Q: How can an antibody grip helices where arginines, which need polar partners, sit beside tyrosines, which invite nonpolar packing? The target is a thioredoxin family protein from the Bacteroidota/Chlorobiota group.

Target: MHRFWLERRPHNGLTYEAYVAAWEEALRQPLAGLDAQARRYLYYRRYNYERAQRVAEAYRMSERLARALEAIEQPQLWMVLTEDWCGDSAYSLPVIAEAARRSPLITLRILRRDENPDIMDLYLTRGARSIPKLVAFAEDGTELFTWGPRPAEAQALRDRLKEEGADARQLTQALIDWYEACGWQQVDAELAERLEAVQEAQRLSSSR

Starting Fv: VH: EVTLKESGPALVKPTQTLTLTCTFSGFSLSDGILYDGWIRQPPGKALEWLANIDLENVKDYNPSLKNRLTISKDTSKNQVVLTMTNMDPVDTATYYCAREGFLDFIVWGQGTMVTVSS VL: DIQMTQSPSSLSASVGDRVTITCLASEDIKNQLAWYQQKPGKAPKLLIYAADDLESGVPSRFSGSGSGTDYTLTISSLQPEDFATYYCQQDKDFPYTFGGGTKVEIK

The two are predicted to dock like this:
């Protein structure tokens, strides 16, 4: 097992509630004394918070994911590496949190990427520290699945636009537009796929 | 397409108050606007930032001109207004408005030349 | 206030030359630096934002680099349409401040 698991670093991460509370507290900081950059950063974190709240209010879990969650028979720890300035996370984290809440066997913990570079470097995406990154563990620390930073369709869109010469701003705007067209439904579908694959592997193992 | 248009007098006498209006047209991202502001450039000289107003109406002014500047926003008219008191011939410049948004976009107006002379 | 020192104040170069323009900030500006191109009678045109991010529609021969206090705009192969004055601007803190400009003349 990885050293961070033995040190119980995922177990000691933030609950979703604590993560959101810290986010809300940060948004209350006074504007007086903030430089232009810090003010832009604060406003962008507010923008992400508002989008996350809209997703939390609008998201309705699919029957497929609900069944996959009900089929869970052993405890899982869901570790999410992320930051509240991450635009992808604004759309995906509410879905992940609702999925985790639905099963009493799932423990969700959030670790900040920039405070956990050693863990982040074990879960790179195409060599980059891309977030959000979900890693699900069995009780014994066996890795069950990973997910992130975004749905495959969103990644394909980003790859196509980058090949066509889009700059960072254009890529971000295209992903926002994709998510606002209800792209977060693909997060639900991909979580279900991951859980179904784990359960099929467990059934095959127990029926031998 | 988002566009910005400065309007105001081309000629102002010394000691008078200059009022410039920036009118925004076209569609911007509805949730992407952060700062609206003013910059000036005297003929043949460098650019000088004057003032910004943000989405919460927090105002920031060039400290060398602070007592002469007032910036305000009228969202119903899609306008940002700069007032500059006690004009002097050294204030002769092209005045630009500019808009900054989230996602690092910046749009400038074409500018309006203001001459201060008696 | 953050002072921006831009050099050189002017330069002459031939088409195809590599051109380098520098800006020095009086304090760390955390890559909050923009480069503008301005042609006579026109508003400044954004080329580079966040020190090294190329604005949409800007030719790839333009690039930005640097960190901390030291920043550079590079034109890898100067073209006739690149005759202009170039400005850096920090947007780290208010008041925003500009470099003094670099006039690029084509031989």
């Amino acid at each position: 097992m990885h050293r961070f698991w033995l040190e119980r670093r995922p177990h000691n991460g933030l609950t979703y509630e604590a993560y959101v509370a810290a986010w809300e507290e940060a948004l209350r900081q006074p504007l007086a004394g903030l430089d232009a950059q810090a003010r832009r950063y604060l406003y962008y974190r507010r923008y992400n918070y508002e989008r996350a709240q809209r997703v939390a209010e609008a998201y309705r879990m699919s029957e497929r994911l609900a069944r996959a969650l009900e089929a869970i028979e052993q405890p899982q720890l869901w570790m999410v590496l992320t930051e509240d300035w991450c635009g992808d996370s604004a759309y995906s984290l509410p879905v992940i949190a609702e999925a985790a809440r639905r099963s009493p066997l799932i423990t969700l913990r959030i670790l900040r990427r920039d405070e956990n570079p050693d863990i982040m470097d074990l879960y790179l995406t195409r060599g980059a520290r891309s977030i959000p990154k979900l890693v699900a563990f069995a009780e014994d620390g066996t890795e069950l699945f990973t997910w992130g930073p975004r749905p495959a369709e969103a990644q394909a869109l980003r790859d196509r636009l980058k090949e066509e010469g889009a700059d960072a701003r254009q890529l971000t705007q295209a992903l926002i537009d994709w998510y606002e067209a209800c792209g977060w439904q693909q997060v639900d579908a991909e979580l279900a796929e991951r859980l179904e694959a784990v359960q099929e592997a467990q059934r095959l193992s127990s029926s031998r | 397409e988002v566009t910005l248009k400065e309007s105001g007098p081309a000629l102002v006498k010394p000691t008078q108050t200059l009022t410039l209006t920036c009118t925004f047209s076209g569609f911007s991202l509805s949730d992407g606007i952060l700062y609206d502001g003013w910059i000036r450039q005297p003929p043949g000289k460098a650019l000088e930032w004057l003032a910004n107003i943000d989405l919460e109406n927090v105002k920031d002014y060039n400290p060398s001109l602070k007592n002469r500047l007032t910036i305000s926003k009228d969202t119903s008219k899609n306008q940002v207004v700069l007032t500059m008191t006690n004009m002097d011939p050294v204030d002769t410049a092209t005045y630009y408005c500019a808009r900054e948004g989230f996602l690092d976009f910046i749009v400038w107006g074409q500018g309006t030349m203001v001459t201060v002379s008696s | 206030d953050i002072q921006m020192t831009q050099s050189p104040s002017s330069l002459s170069a031939s088409v195809g030359d590599r051109v380098t323009i520098t800006c020095l900030a009086s304090e760390d500006i955390k890559n909050q630096l923009a480069w503008y191109q301005q042609k006579p009678g026109k508003a400044p045109k954004l080329l580079i934002y966040a020190a090294d991010d190329l604005e949409s529609g800007v030719p790839s021969r333009f690039s930005g680099s640097g960190s901390g206090t030291d920043y550079t705009l590079t034109i890898s192969s100067l073209q006739p349409e690149d005759f202009a004055t170039y400005y850096c601007q920090q947007d780290k803190d208010f008041p925003y401040t500009f470099g003094g400009g670099t006039k690029v003349e084509i031989k």

A: The starting design, our first template, offers acids to target R39, R40 and R46 and nonpolar side chains to Y43, Y44 and Y47. All structures and outcomes here are computed, not measured. Numbering is sequential along each chain; binder residues carry VH or VL, and the rest are the target's.

Q: What comes of VH D to I at position 31 with VL Y to N at position 49?

A: This variant is a far poorer predicted binder, and its pose changes. Neither residue at VH 31 holds a steady contact, while framework position VL 49 goes from grazing D167, A168 and R169 to grazing R40. Such faint contacts explain little.

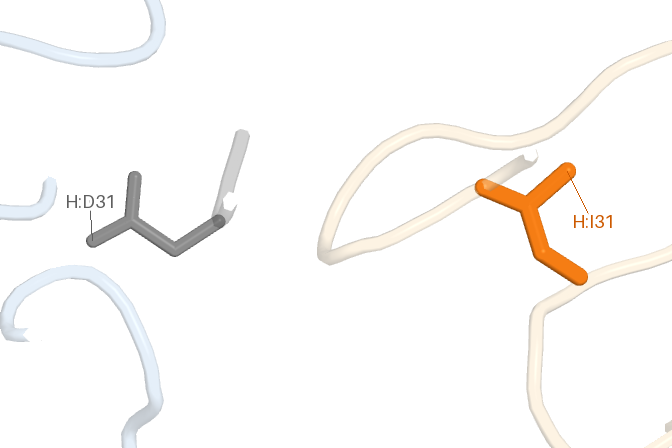
VH D to I at position 31, old side chain gray and new orange; target residues, blue elsewhere, are too distant to draw. Here and below, any dashes link polar atoms that lie close in one sampled model; only those that persist from model to model count as bonds in the text.

Q: And VH L to K at position 34 with Y to L at position 35?

A: A far poorer predicted binder, with no reliable pose. In CDR-H1, VH L34 lies against R40 and Y43, and VH Y35 hydrogen-bonds to A36's backbone. Lysine beside R40 plausibly brings repulsion.

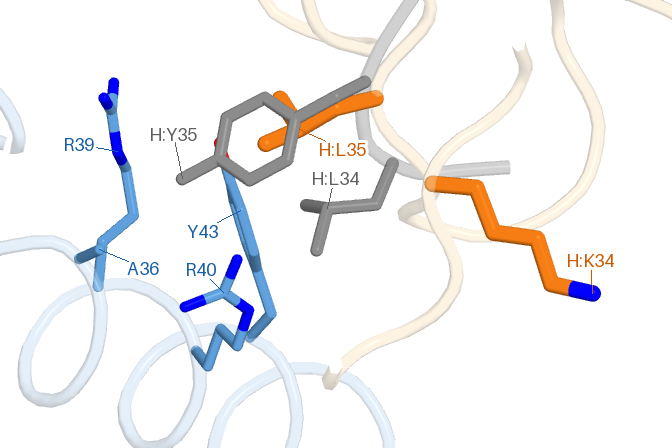
The edits at VH 34 and 35, with A36, R39, R40 and Y43.

Q: What about VH D to K at position 31, plus VL S to D at position 56, D to E at position 93 and Y to F at position 96?

A: The result is a poorer predicted binder. VH K31 only brushes Q173, while VL 56, 93 and 96 lose hydrogen bonds to Q170, A36 and R40 respectively. VL E93 also sits near the like-charged D35. These costs may add up.

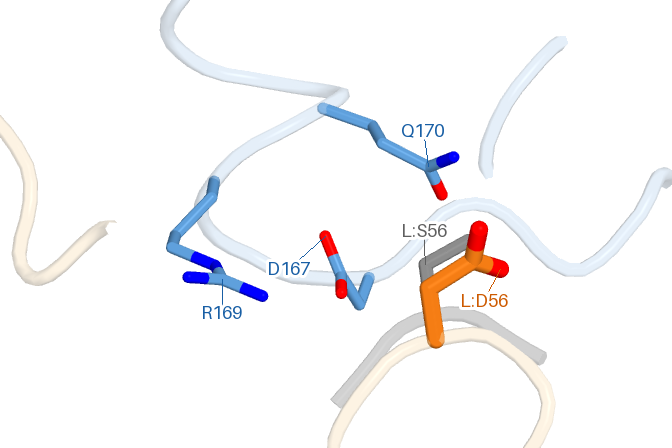
VL S to D at position 56, with D167, R169 and Q170.

Q: VH L to V at position 55 and L to A at position 103?

A: Predicted binding is about unchanged, so the template stays. VH V55 still rests on Y43, and VH A103 settles against T172, which leucine only skims. R169 trades its salt bridge with VL E55 for one with VH D31.

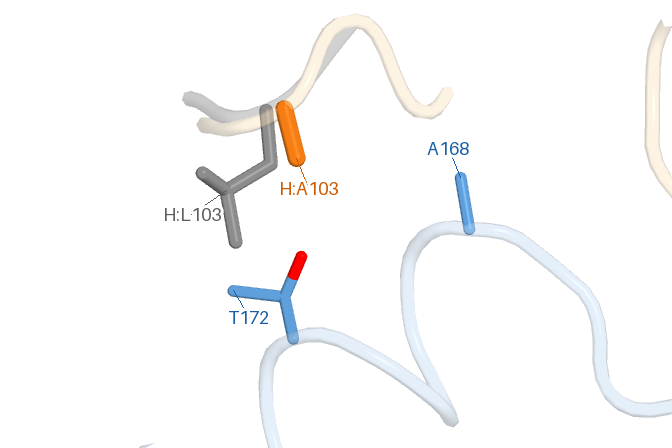
VH L to A at position 103, with A168 and T172.

Q: VH D to E at position 31 and D to N at position 54?

A: That makes a far poorer predicted binder, without a dependable pose. VH D54 in CDR-H2 salt-bridges R39 and hydrogen-bonds to Y43. Losing its charge is a likely cause, though the edit is not isolated.

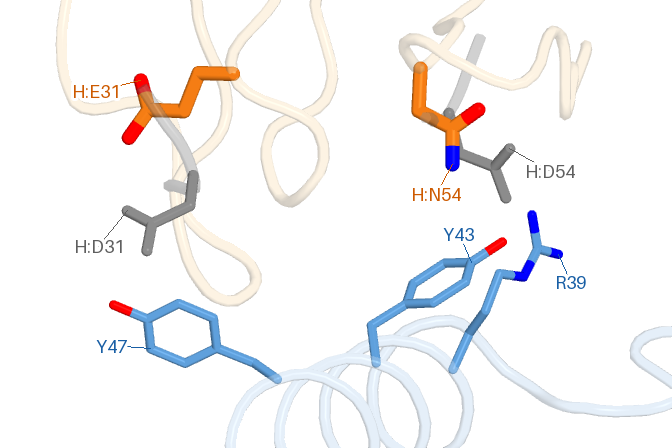
The edits at VH 31 and 54 on the template's pose, with R39, Y43 and Y47.

Q: VH G to I at position 32 and F to L at position 102?

A: This is a better predicted binder and becomes the template. VH I32 reaches Y47, where glycine has no steady contact, and VH L102 in CDR-H3 keeps phenylalanine's contacts with Y43, Y44 and Y47. Fuller cover of the rings may explain the pair's gain.

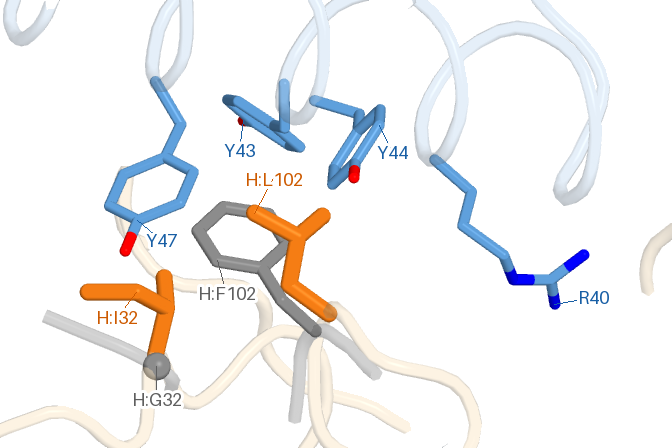
The edits at VH 32 and 102, with R40, Y43, Y44 and Y47.

Q: How about VH D to I at position 54, L to W at position 102 and F to E at position 105, with VL K to T at position 30?

A: It is a far poorer predicted binder that cannot be placed reliably. The edits remove an acid from R39 and a ring from R169, and tryptophan may crowd the tyrosines. VL K30 has only a glancing contact with Q37 to lose.

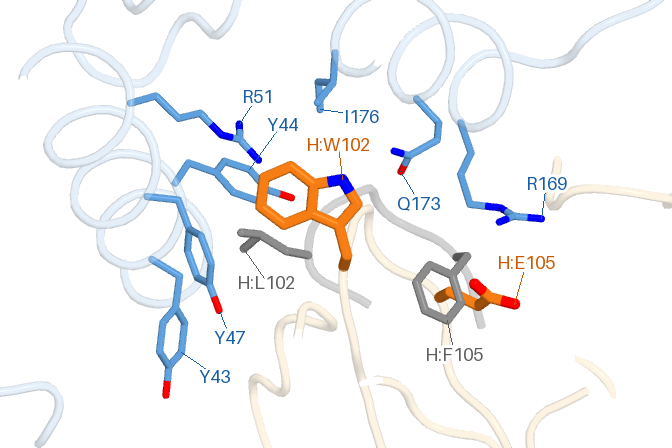
The edits at VH 102 and 105, with Y43, Y44, Y47 and R169.

Q: VH I to T at position 33 with VL D to L at position 91?

A: Neither a better nor a poorer predicted binder, so neither edit is kept. VH 33 has no steady contact either way. VL 91 loses its salt bridge to R40 but keeps the backbone hydrogen bond, suggesting that this charge is dispensable.

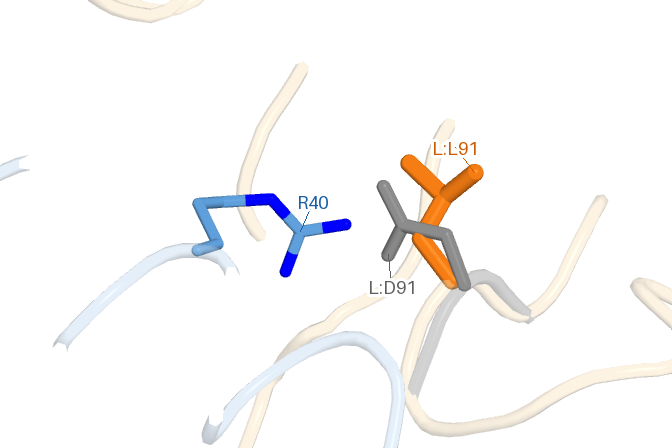
VL D to L at position 91, with R40.

Q: In VH, I to L at position 32, L to F at position 34, D to F at position 54 and L to T at position 55?

A: Together they give a poorer predicted binder. VH L32 keeps Y47, VH T55 keeps Y43, and both new rings meet R39 and Y43. That packing apparently cannot replace VH D54's salt bridge and VH Y35's lost contacts with A36 and R39.

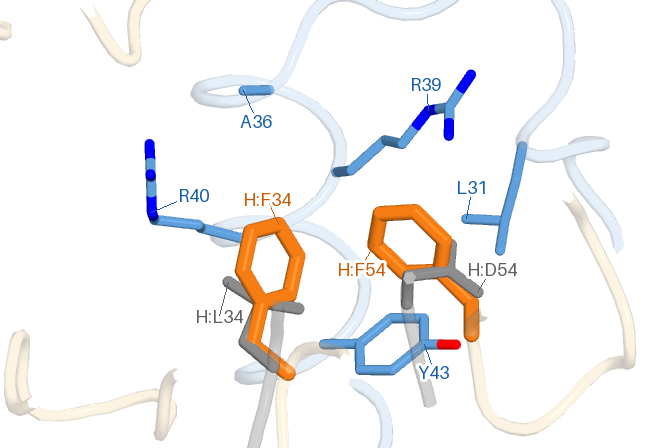
The edits at VH 34 and 54, with L31, R39, R40 and Y43.

Q: Also in VH, S to N at position 30, E to D at position 56, L to G at position 102 and F to I at position 105?

A: The variant is a poorer predicted binder. VH 30 swaps a hydrogen bond to Q173 for bonds to R51 and D177, and VH D56 retains the R46 salt bridge. However, VH G102 nearly leaves the tyrosines and VH I105 only grazes R169, so lost packing probably dominates.

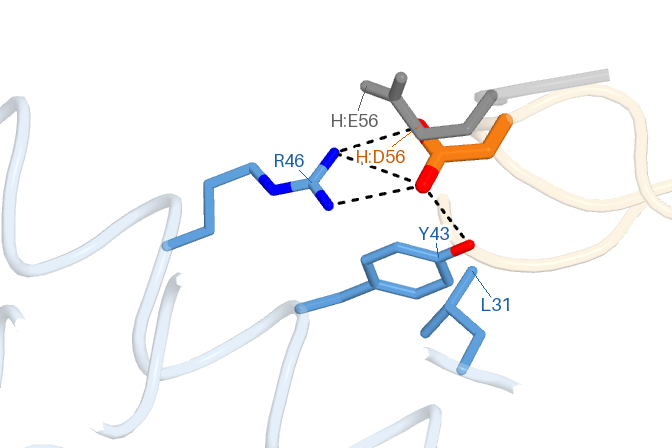
VH E to D at position 56, with L31, Y43 and R46.

Q: VH L to K at position 34 and L to F at position 102, with VL Y to R at position 49 and E to N at position 55?

A: A far poorer predicted binder results. VH K34 puts positive charge against R40, and VH F102 lies on T172 instead of the tyrosines; both plausibly hurt. VL 49 stays peripheral, and VL N55 removes a like charge near D167.

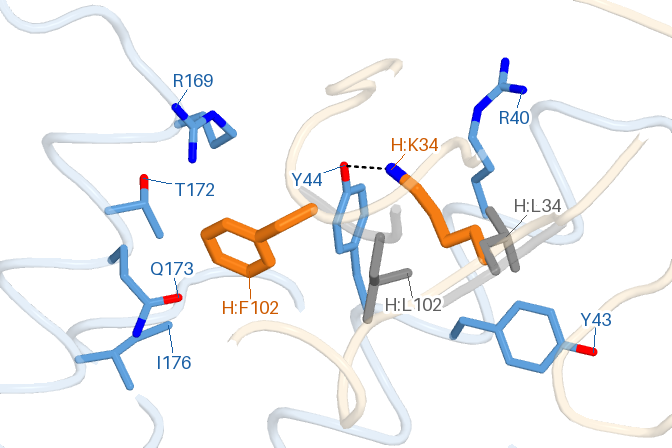
The edits at VH 34 and 102, with R40, Y43, Y44 and T172.

Q: In VH, L to P at position 29, Y to F at position 35, E to D at position 56 and V to I at position 58?

A: These yield a better predicted binder, and all enter the template. VH F35 gives up the A36 hydrogen bond but lies against R40 as well as R39. VH D56 keeps the R46 salt bridge and adds a backbone hydrogen bond to Y43. VH I58 packs against L31, which valine only skims, while VH 29 still has no steady contact. A closer fit may be responsible, but no edit earns sole credit.

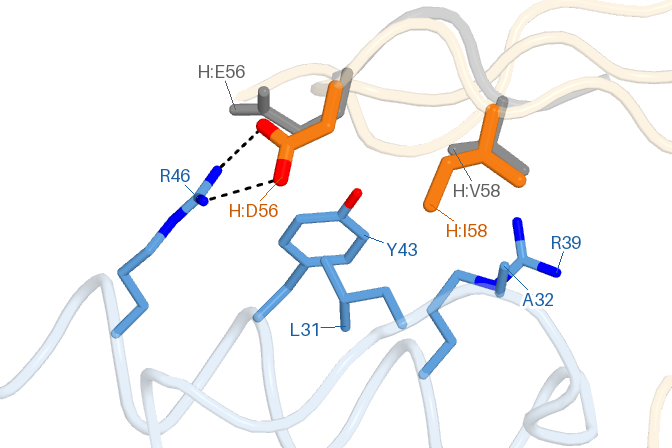
The edits at VH 56 and 58, with L31, R39, Y43 and R46.

Q: What of VH I to V at position 58, L to E at position 103, D to G at position 104 and I to D at position 106?

A: It is a far poorer predicted binder. VH V58 still meets L31, and VH D106 gains a salt bridge to R169 as VH G104 lets go of it. VH E103 leaves Y44 and I176 for R40 and R169, and VH L102 loses Y43 and Y47. The new charge pair seems a poor trade for packing.

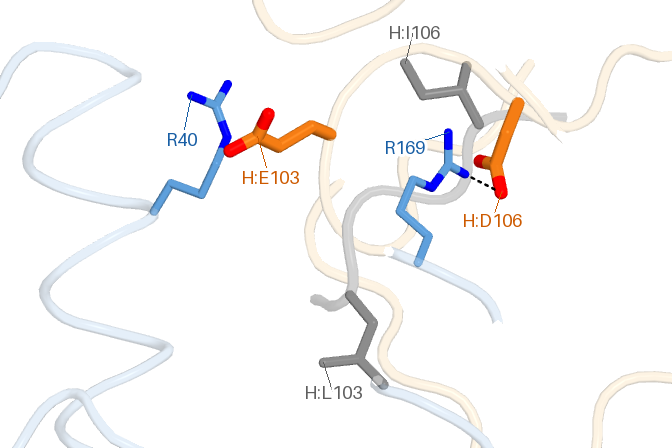
The edits at VH 103 and 106, with R40 and R169.

Q: VH I to D at position 106 with VL Q to S at position 32?

A: This pair makes a poorer predicted binder. VL 32 exchanges packing against Q37 for a hydrogen bond, and VH 106 still only brushes R169. The harm may be indirect, since VH L102 again loses Y43 and Y47.

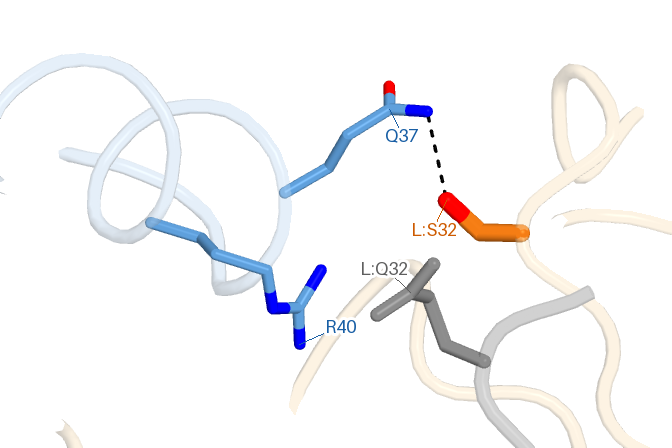
VL Q to S at position 32, with Q37 and R40.

Q: VH L to I at position 102 and D to W at position 104, with VL L to R at position 54 and D to F at position 93?

A: It is a comparable predicted binder, and the template stands. VH I102 keeps the tyrosines, while VH W104 rests on R40 instead of bonding to R169. VL 54 still skims D167, and VL 93 still meets D35.

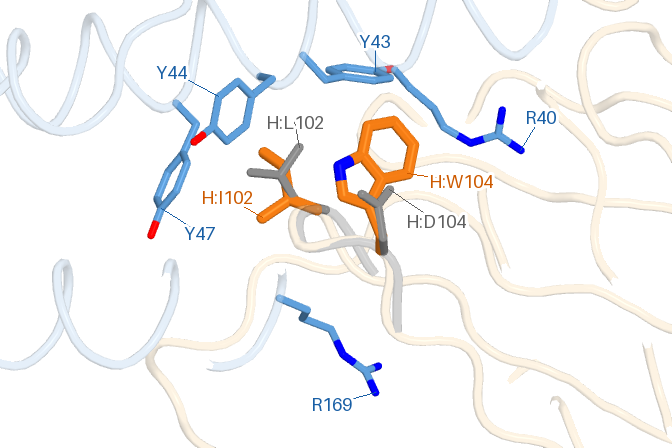
The edits at VH 102 and 104, with R40, Y43, Y44, Y47 and R169.

Q: VH L to S at position 103 and D to Q at position 104, with VL E to T at position 55 and F to Y at position 94?

A: They produce a far poorer predicted binder. VH S103 trades packing against Y44 and I176 for a hydrogen bond to Q173. R169 loses its bonds to VH 104 and VL 55, while VL 94 stays on A36. The losses probably compound.

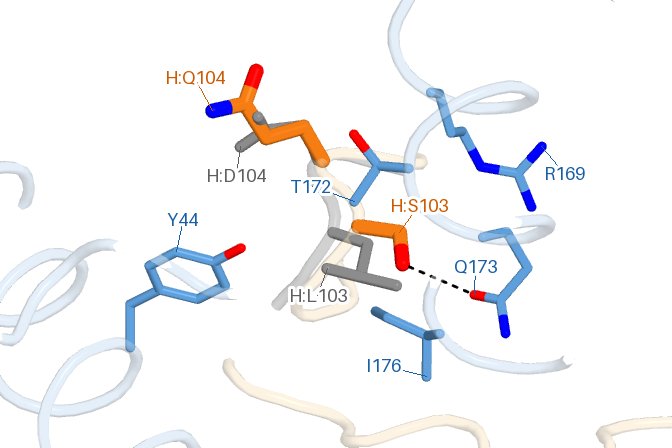
The edits at VH 103 and 104, with Y44, R169, Q173 and I176.

Q: VH I to T at position 33 with VL Q to S at position 32?

A: Predicted binding holds about level, leaving the template in place. VH 33 still lacks a steady contact, and VL S32 loosens its hold on Q37. This tolerance points to VH D106 as the likelier culprit when paired with the same serine.

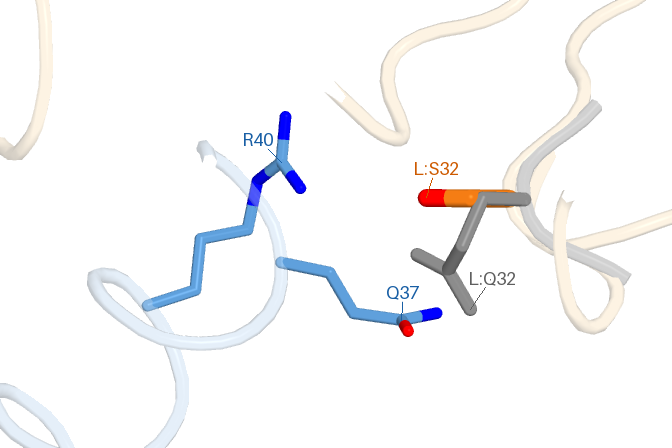
VL Q to S at position 32, with Q37 and R40.

Q: Which design is best overall?

A: The template carrying VH P29, I32, F35, D56, I58 and L102, a far better predicted binder than the start.

Its sequence: VH: EVTLKESGPALVKPTQTLTLTCTFSGFSPSDIILFDGWIRQPPGKALEWLANIDLDNIKDYNPSLKNRLTISKDTSKNQVVLTMTNMDPVDTATYYCAREGLLDFIVWGQGTMVTVSS VL: DIQMTQSPSSLSASVGDRVTITCLASEDIKNQLAWYQQKPGKAPKLLIYAADDLESGVPSRFSGSGSGTDYTLTISSLQPEDFATYYCQQDKDFPYTFGGGTKVEIK

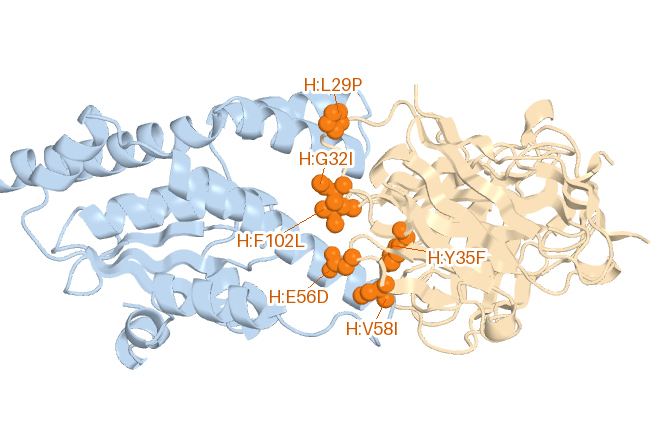
The final complex, target pale blue and binder pale orange, with edited side chains as orange spheres.

Q: What does this target want from a binder?

A: The predictions favor aliphatic side chains at VH 32, 34, 102 and 103 over Y43, Y44 and Y47, with VH F35 against R39 and R40 and VH I58 against L31. Around them, they favor acids at VH 54 and 60 for R39, VH 56 for R46 and VH 100 for R40, with CDR-L3 holding D35 to Q37. Since the edits come in groups, the warnings are inferences: avoid lysine at VH 34, losing the acid at VH 54, glycine at VH 102, polar side chains at VH 103 and aspartate at VH 106.